Q: The target is a DUF488 domain-containing protein.

Target sequence: MNIKLKRTYDAPEANDGYRVLVDRLWPRGIKKENLHADEWAKTIAPTTECRKTFNHDPERFDSFVSTYTAELNSNPDAETFVEQLKKLDLTTVTLLFSDKDTKYNNAVVLKKWLESKLK

Starting binder sequence: MTAKEQAKKIARKMLKEEDFSGFSAEEIIEIVQLAFGIDDEDEGADVLMNLLAGAAAIDDEDYREEYKEEYPEEYEKALKRGIKLYKKLLQ

Structure prediction before any mutation:
């Protein structure tokens, strides 16, 4: 399974496969042409405490990785999400996120976590 | 039962339970459009965002706090509008 990351506001592409919004918040000002999300996985987004501690700060990213990974490991909805992806037998999953920082965000952490679970 | 009444029932359940599983993003917006008689998809998306804020005012402190931090200038308007819309939906 190939896991892609894409900002919610970027244009959908045919090779995106199964598109999943992985933020807690619905994206502000999202347009029709960018709405092609097959699922909103709201319940596996970082908790408020985890997000506040990170606060979009790249210097805090290593700590965020540890904390959010621990949250995912203990979240029954994250386990259910992994099982659903396996059952769908998907070639490509694209994780959609709204953060402007494409290197230091929640979707990056989730992708690595999913890769460890889907093997 | 009309399509509007069916959409209202689905929207109430979705928002009360915070369970959006089984629906694409487009379907969630279409449900809101049908529930409120909205023809324009962009207006439907705006109404959905306000509804999420309004429902969260009662049931989801985490969503509300994150909304306030990410969109501080729009928070009060979205909350006020969202509570009004959510109350209409529950009628």
């Amino acid at each position: 399974m190939n896991i892609k990351l894409k900002r919610t506001y970027d244009a959908p592409e045919a090779n995106d496969g199964y598109r999943v919004l992985v933020d807690r918040l619905w994206p502000r000002g999202i347009k029709k042409e960018n709405l092609h999300a097959d699922e909103w996985a709201k319940t596996i987004a970082p908790t408020t405490e985890c997000r506040k501690t990170f606060n979009h700060d790249p210097e805090r990213f290593d700590s965020f990785v540890s904390t959010y990974t621990a949250e995912l490991n203990s979240n029954p909805d994250a386990e259910t999400f992994v099982e659903q992806l396996k059952k769908l037998d998907l070639t490509t999953v694209t994780l959609l996120f709204s953060d402007k920082d494409t290197k230091y965000n929640n979707a990056v952490v989730l992708k690595k976590w999913l890769e460890s679970k889907l093997k | 039962m009309t399509a509007k009444e069916q959409a209202k029932k689905i929207a109430r359940k979705m928002l009360k339970e915070e369970d959006f599983s089984g629906f694409s993003a487009e379907e969630i917006i279409e449900i809101v459009q049908l529930a409120f008689g909205i023809d324009d998809e962009d207006e439907g998306a705006d109404v959905l965002m306000n509804l999420l804020a309004g429902a969260a005012a009662i049931d989801d402190e985490d969503y509300r706090e994150e909304y306030k931090e990410e969109y501080p200038e729009e928070y009060e308007k979205a909350l006020k509008r969202g509570i009004k819309l959510y109350k209409k939906l529950l009628q």

A: All structures and outcomes here come from a prediction model, and no binding was measured.

Q: If p.Glu41Asp were the only change to the starting binder, our parent sequence, would predicted binding stay the same?

A: No, it would fall sharply. Glu41, in helix 3, forms a salt bridge with target Lys32. Aspartate keeps the charge but is one carbon shorter, so reach probably matters. The variant has no reliable pose.

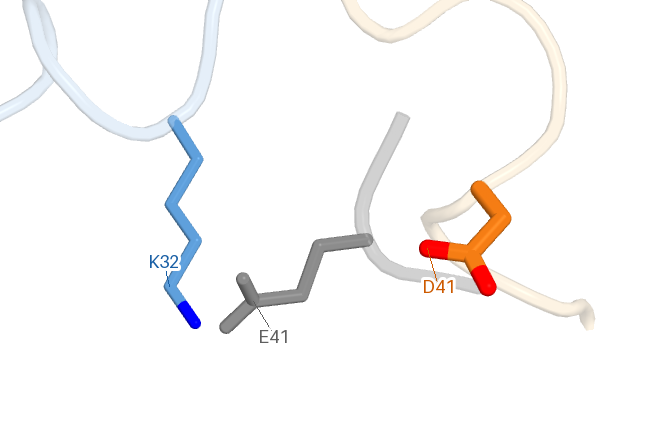
Binder p.Glu41Asp near target Lys32, on the parent's pose, with old side chains gray, new ones orange and target residues blue. Throughout, dashed lines are the polar contacts of just the one model drawn; the text follows the consensus of the predictions, so the two can differ.

Q: Is predicted binding stronger or weaker with p.Ala25Gly + p.Glu69Gln?

A: Weaker. Ala25, in helix 2, nestles against target Trp26 and Ala37, while Glu69, in helix 4, pairs with target Arg51 and Lys52. The mutations remove a methyl group and a charge. Either could be responsible, and the placement becomes uncertain.

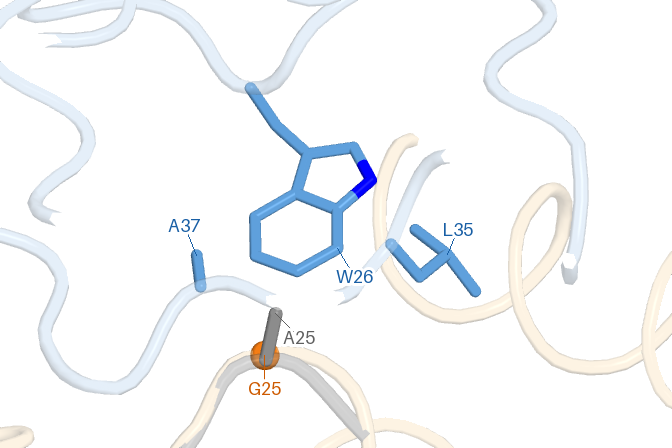
p.Ala25Gly on the parent's pose, with target Trp26, Leu35 and Ala37.

Q: Does p.Leu48Asp compromise predicted recognition of the target?

A: Yes, severely. Leu48, in helix 3, lies against target Trp26. No convincing pose remains, plausibly because a charged group is costly to bury against that aromatic ring.

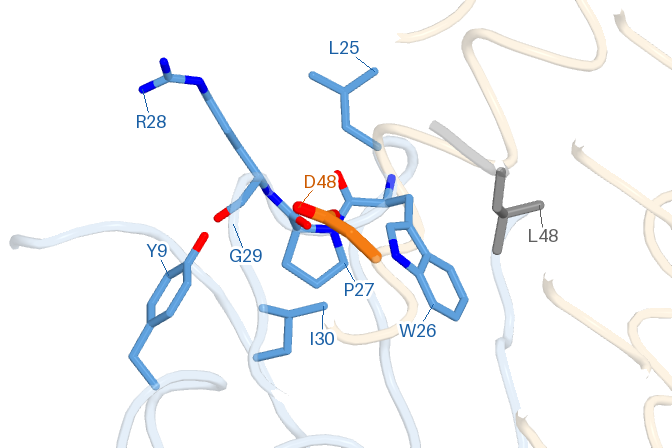
p.Leu48Asp on the parent's pose, with target Trp26 and its surroundings.

Q: Is p.Glu66Ser tolerated without loss of predicted affinity?

A: No, much is lost. Glu66, in helix 4, rests on target Leu25 and forms salt bridges with target Arg24 and Arg51. Serine offers neither the length nor the charge, and the variant cannot be placed confidently.

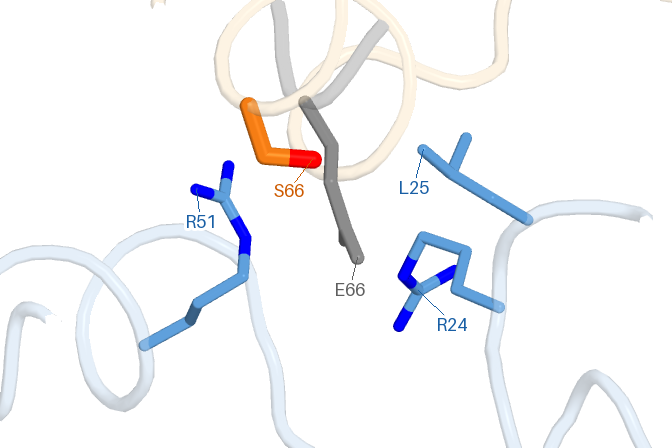
p.Glu66Ser on the parent's pose, with target Arg24, Leu25 and Arg51.

Q: With p.Met49Gln as the only difference, would modelled binding stay the same?

A: No, it would increase, making this the parent sequence. Met49, in helix 3, simply leans on target Arg28. Glutamine keeps that contact and hydrogen-bonds to the backbone of target Trp26 and Pro27, which probably helps. Binder Tyr67 also gains a hydrogen bond to Arg28, while binder Glu74 loses its salt bridge there.

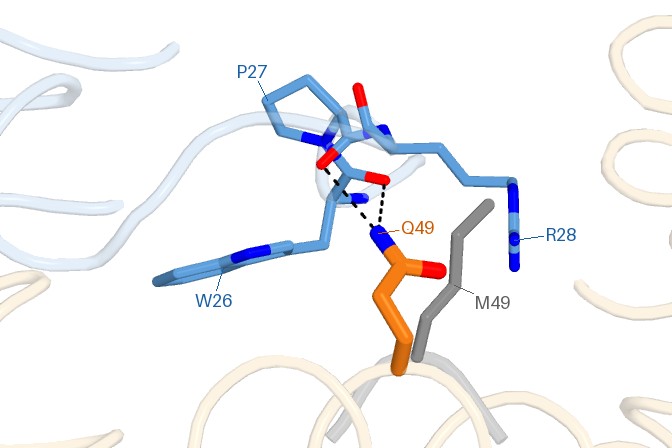
p.Met49Gln with target Trp26, Pro27 and Arg28.

Q: Should we expect stronger or weaker binding from p.Tyr63Asn + p.Tyr67Asp?

A: Much weaker, with no dependable pose. Both tyrosines sit in helix 4. Tyr63 contacts target Arg24, Leu25, Trp40 and Lys42 and hydrogen-bonds to the Trp26 backbone, while Tyr67 covers target Leu25 and Arg28. Small polar replacements probably cannot fill that space, though their separate effects are unknown.

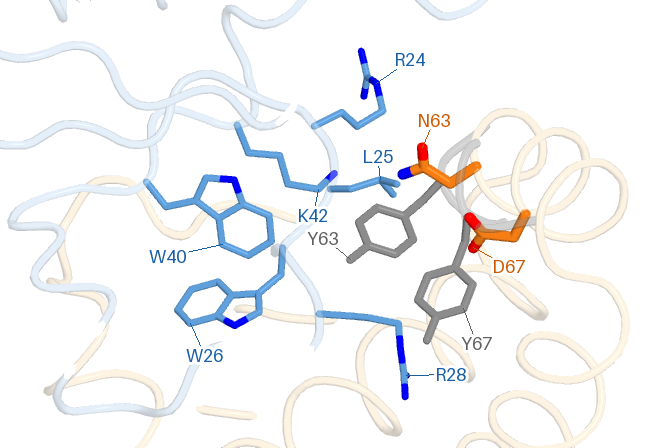
p.Tyr63Asn + p.Tyr67Asp on the parent's pose, with target Arg24, Leu25, Trp26, Arg28, Trp40 and Lys42.

Q: Does p.Glu66Trp + p.Glu69Gln impair modelled recognition?

A: Yes, greatly, and the pose is unresolved. Both glutamates form salt bridges with target Arg51, which neutral replacements cannot do. Tryptophan may also crowd the site, but neither mutation can be singled out.

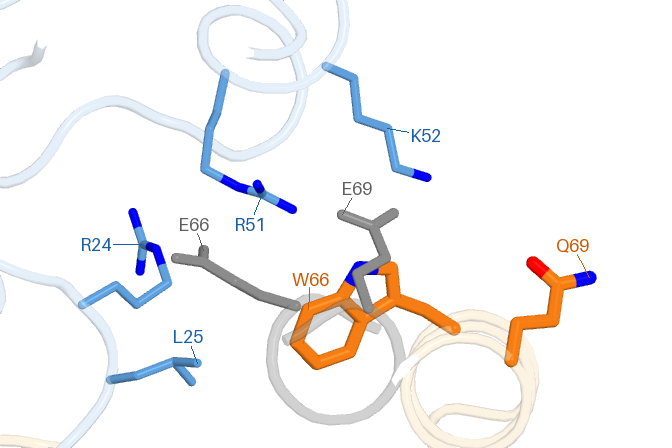
p.Glu66Trp + p.Glu69Gln on the parent's pose, with target Arg24, Leu25, Arg51 and Lys52.

Q: Can the binder take p.Glu66Met without losing predicted affinity?

A: No, the loss is large. Methionine still touches target Arg24, Leu25 and Arg51, but the salt bridge to Arg51 disappears and the binder shifts. Together with the serine and tryptophan variants, this suggests that position 66 needs its negative charge.

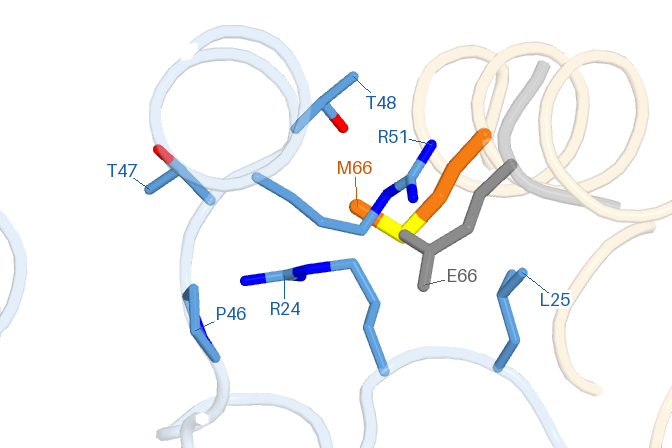
p.Glu66Met with target Arg24, Leu25, Thr48 and Arg51.

Q: Would p.Glu26Asp alone leave predicted binding unchanged?

A: No, it would rise, and this becomes the parent sequence. Glu26, in helix 2, only grazes target Lys32 and His36. Aspartate settles against both and hydrogen-bonds to His36, suggesting that the shorter acid fits better. Binder Gln49 gains a hydrogen bond to the target Gly29 backbone, although binder Glu18 loses its salt bridge with target Lys42.

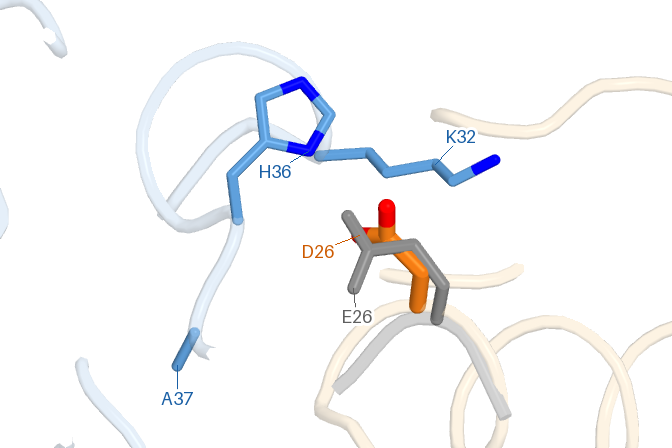
p.Glu26Asp with target Lys32, His36 and Ala37.

Q: On this parent sequence, is modelled binding stronger or weaker with p.Glu41Asp?

A: Far weaker. Glu41 still pairs with target Lys32, and shortening it again leaves no trustworthy pose. The same substitution that suits position 26 apparently puts the charge too far away here.

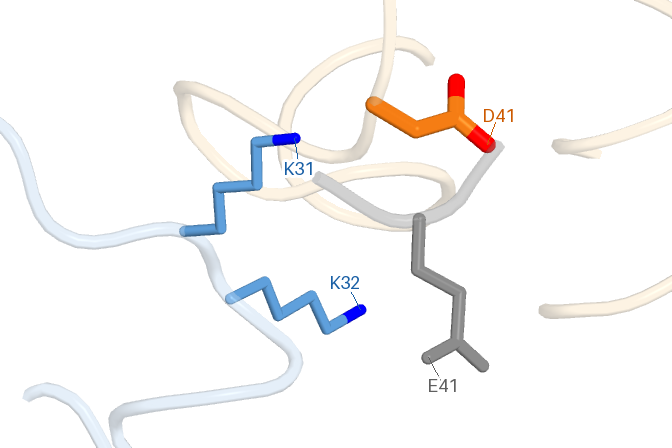
p.Glu41Asp with target Lys31 and Lys32.

Q: Does p.Leu90Met compromise predicted recognition?

A: No, recognition improves, and the mutation joins the parent sequence. Position 90, in helix 5, makes no lasting target contact with either side chain. Binder Glu30 now touches target Lys32 and Gln49 loses its bond to target Gly29, but the contacts do not explain the gain.

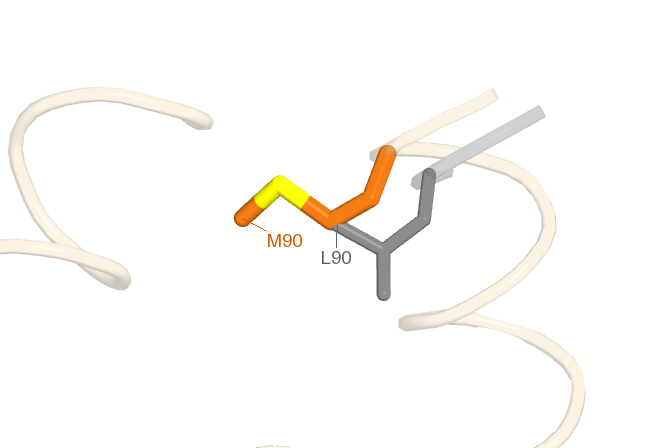
p.Leu90Met, with no target residue close enough to draw.

Q: Is p.Tyr67Val tolerated, judging by predicted affinity?

A: No, affinity drops steeply. Tyr67 lies against target Arg28 and hydrogen-bonds to it, whereas valine merely brushes target Leu25. Other contacts come and go, but the likely cause is losing the ring and hydroxyl that reach the arginine.

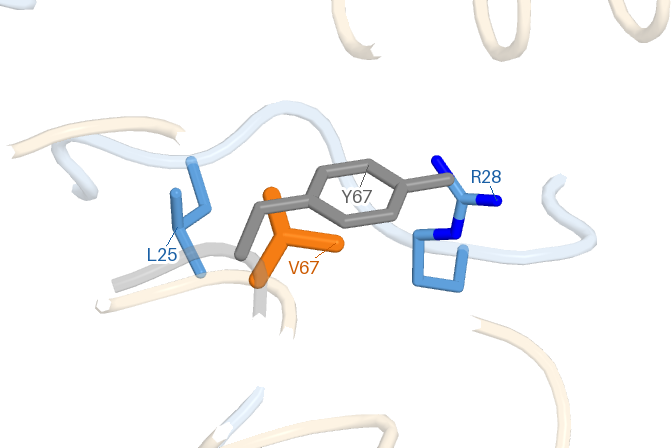
p.Tyr67Val with target Leu25 and Arg28.

Q: If p.Asp42Glu + p.Glu74Met were the only differences, would computed binding hold steady?

A: No, it would decrease greatly. Asp42, in helix 3, touches target Lys31, and glutamate loses that contact. Methionine at 74, in helix 5, still meets target Arg28 but carries no charge. Binder Asp26 and Glu30 also leave target Lys32, and new bonds to Arg28 evidently do not compensate. The two mutations' effects cannot be separated.

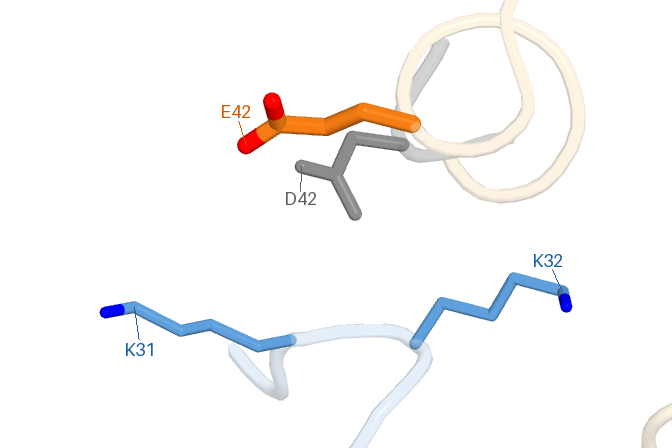
p.Asp42Glu with target Lys31 and Lys32.

Q: Which describes predicted binding for p.Asn50Asp + p.Ala53Leu, stronger or weaker?

A: Stronger, so both enter the parent sequence. In helix 3, Asn50 hardly reaches target Arg28, whereas aspartate forms a salt bridge with it. Position 53 has no steady target contact before or after. Gln49 regains its bond to target Gly29, and binder Glu70 loses a salt bridge with target Arg51. The new charge pair is a plausible contributor, but neither mutation appears alone.

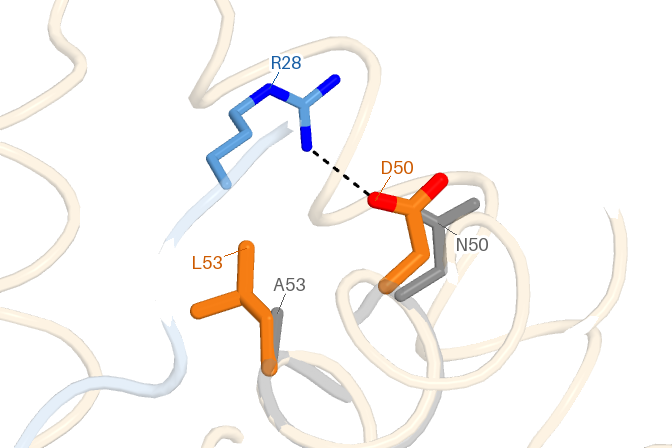
p.Asn50Asp + p.Ala53Leu with target Arg28.

Q: Is predicted recognition compromised by p.Tyr63Lys?

A: Yes, heavily. Of the tyrosine's broad contacts, lysine keeps only target Leu25, and it brings a positive charge close to target Lys42. Binder Asp60 also trades Lys42 for target Arg24. Lost aromatic packing probably matters, as it may with asparagine, and repulsion could add to it.

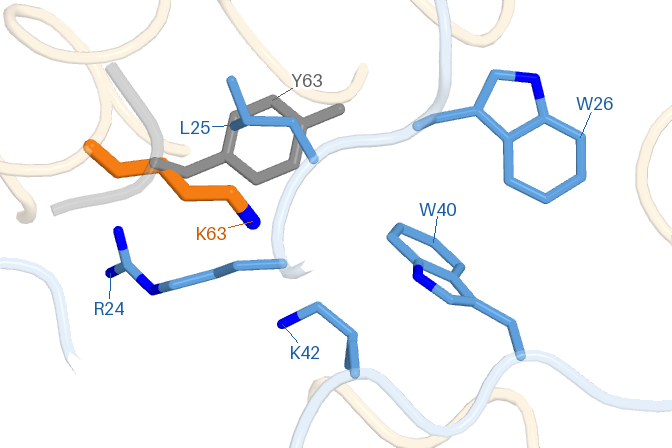
p.Tyr63Lys with target Arg24, Leu25, Trp26, Trp40 and Lys42.

Q: Is p.Glu65Tyr accepted with no cost in expected affinity?

A: No, the cost is large. Glu65, in helix 4, forms a salt bridge with target Lys52. Tyrosine instead lies against Lys52 and target Thr48, and binder Asp60 loses its pairing with target Lys42. Added packing seems a poor substitute for the charge.

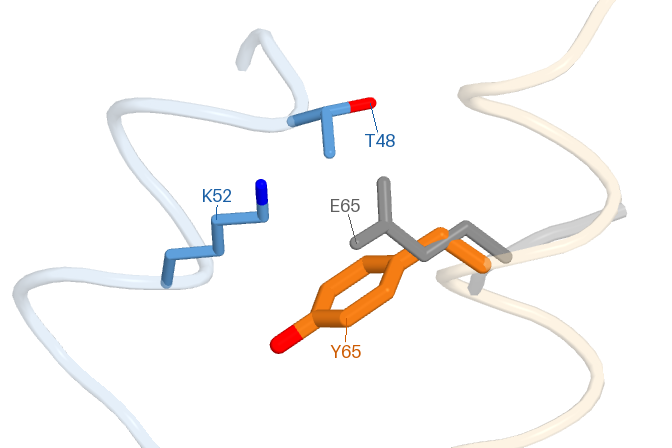
p.Glu65Tyr with target Thr48 and Lys52.

Q: Would predicted binding remain the same with just p.Asp26Phe?

A: No, it would decrease. Phenylalanine still touches target Lys32 but gives up both the contact and the hydrogen bond with target His36. Considering glutamate too, this position appears to prefer a short hydrogen-bonding side chain.

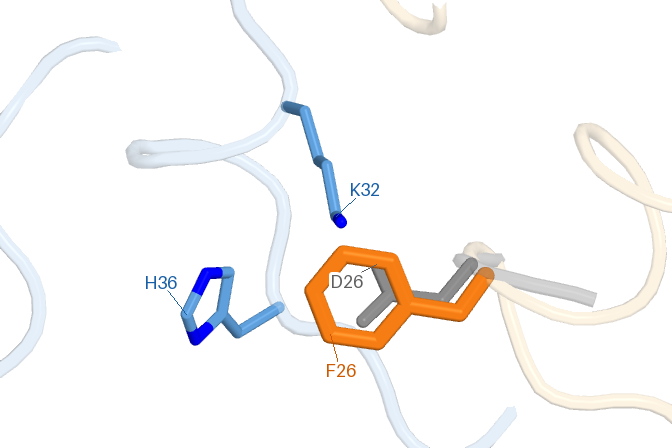
p.Asp26Phe with target Lys32 and His36.

Q: Which design is best overall?

A: The one carrying p.Glu26Asp + p.Met49Gln + p.Asn50Asp + p.Ala53Leu + p.Leu90Met. It is predicted to bind far better than the starting binder, with a confidently modelled interface.

Its sequence is: MTAKEQAKKIARKMLKEEDFSGFSADEIIEIVQLAFGIDDEDEGADVLQDLLLGAAAIDDEDYREEYKEEYPEEYEKALKRGIKLYKKLMQ

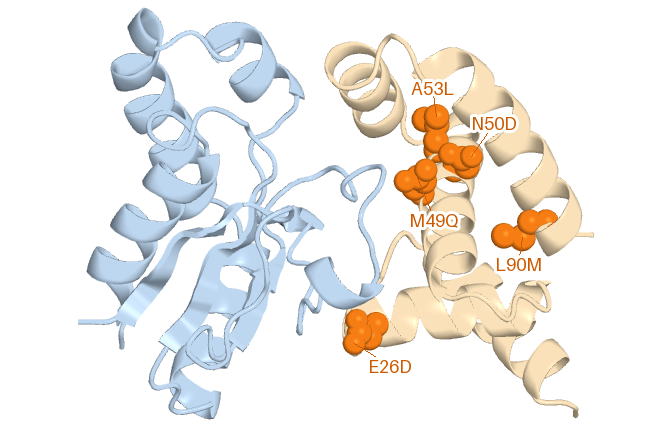
The final complex, with the target pale blue, the binder pale orange and side chains that differ from the start as orange spheres.

Q: What does this target want from a binder?

A: The predictions favor a nonpolar center ringed by well-placed acids. Binder Leu48 and Leu52 cover target Trp26, Tyr63 spans the patch around target Leu25 and Trp40, and Tyr67 reaches target Arg28.

Around them, the favored acids are Glu41 for target Lys32, Glu65 for target Lys52 and Glu66 for target Arg24 and Arg51. The short Asp26 suits target His36, and Gln49 supplies an amide for the backbone of the target's Trp26 to Gly29 loop. Asp50 pairs with target Arg28, though its benefit is seen only alongside Leu53, and Met90 helps for no evident reason.

The predictions argue against putting a charge at binder position 48, replacing Tyr63 or Tyr67 with nonaromatic residues, shortening Glu41, neutralizing Glu65 or Glu66, or placing a bulky nonpolar ring at position 26.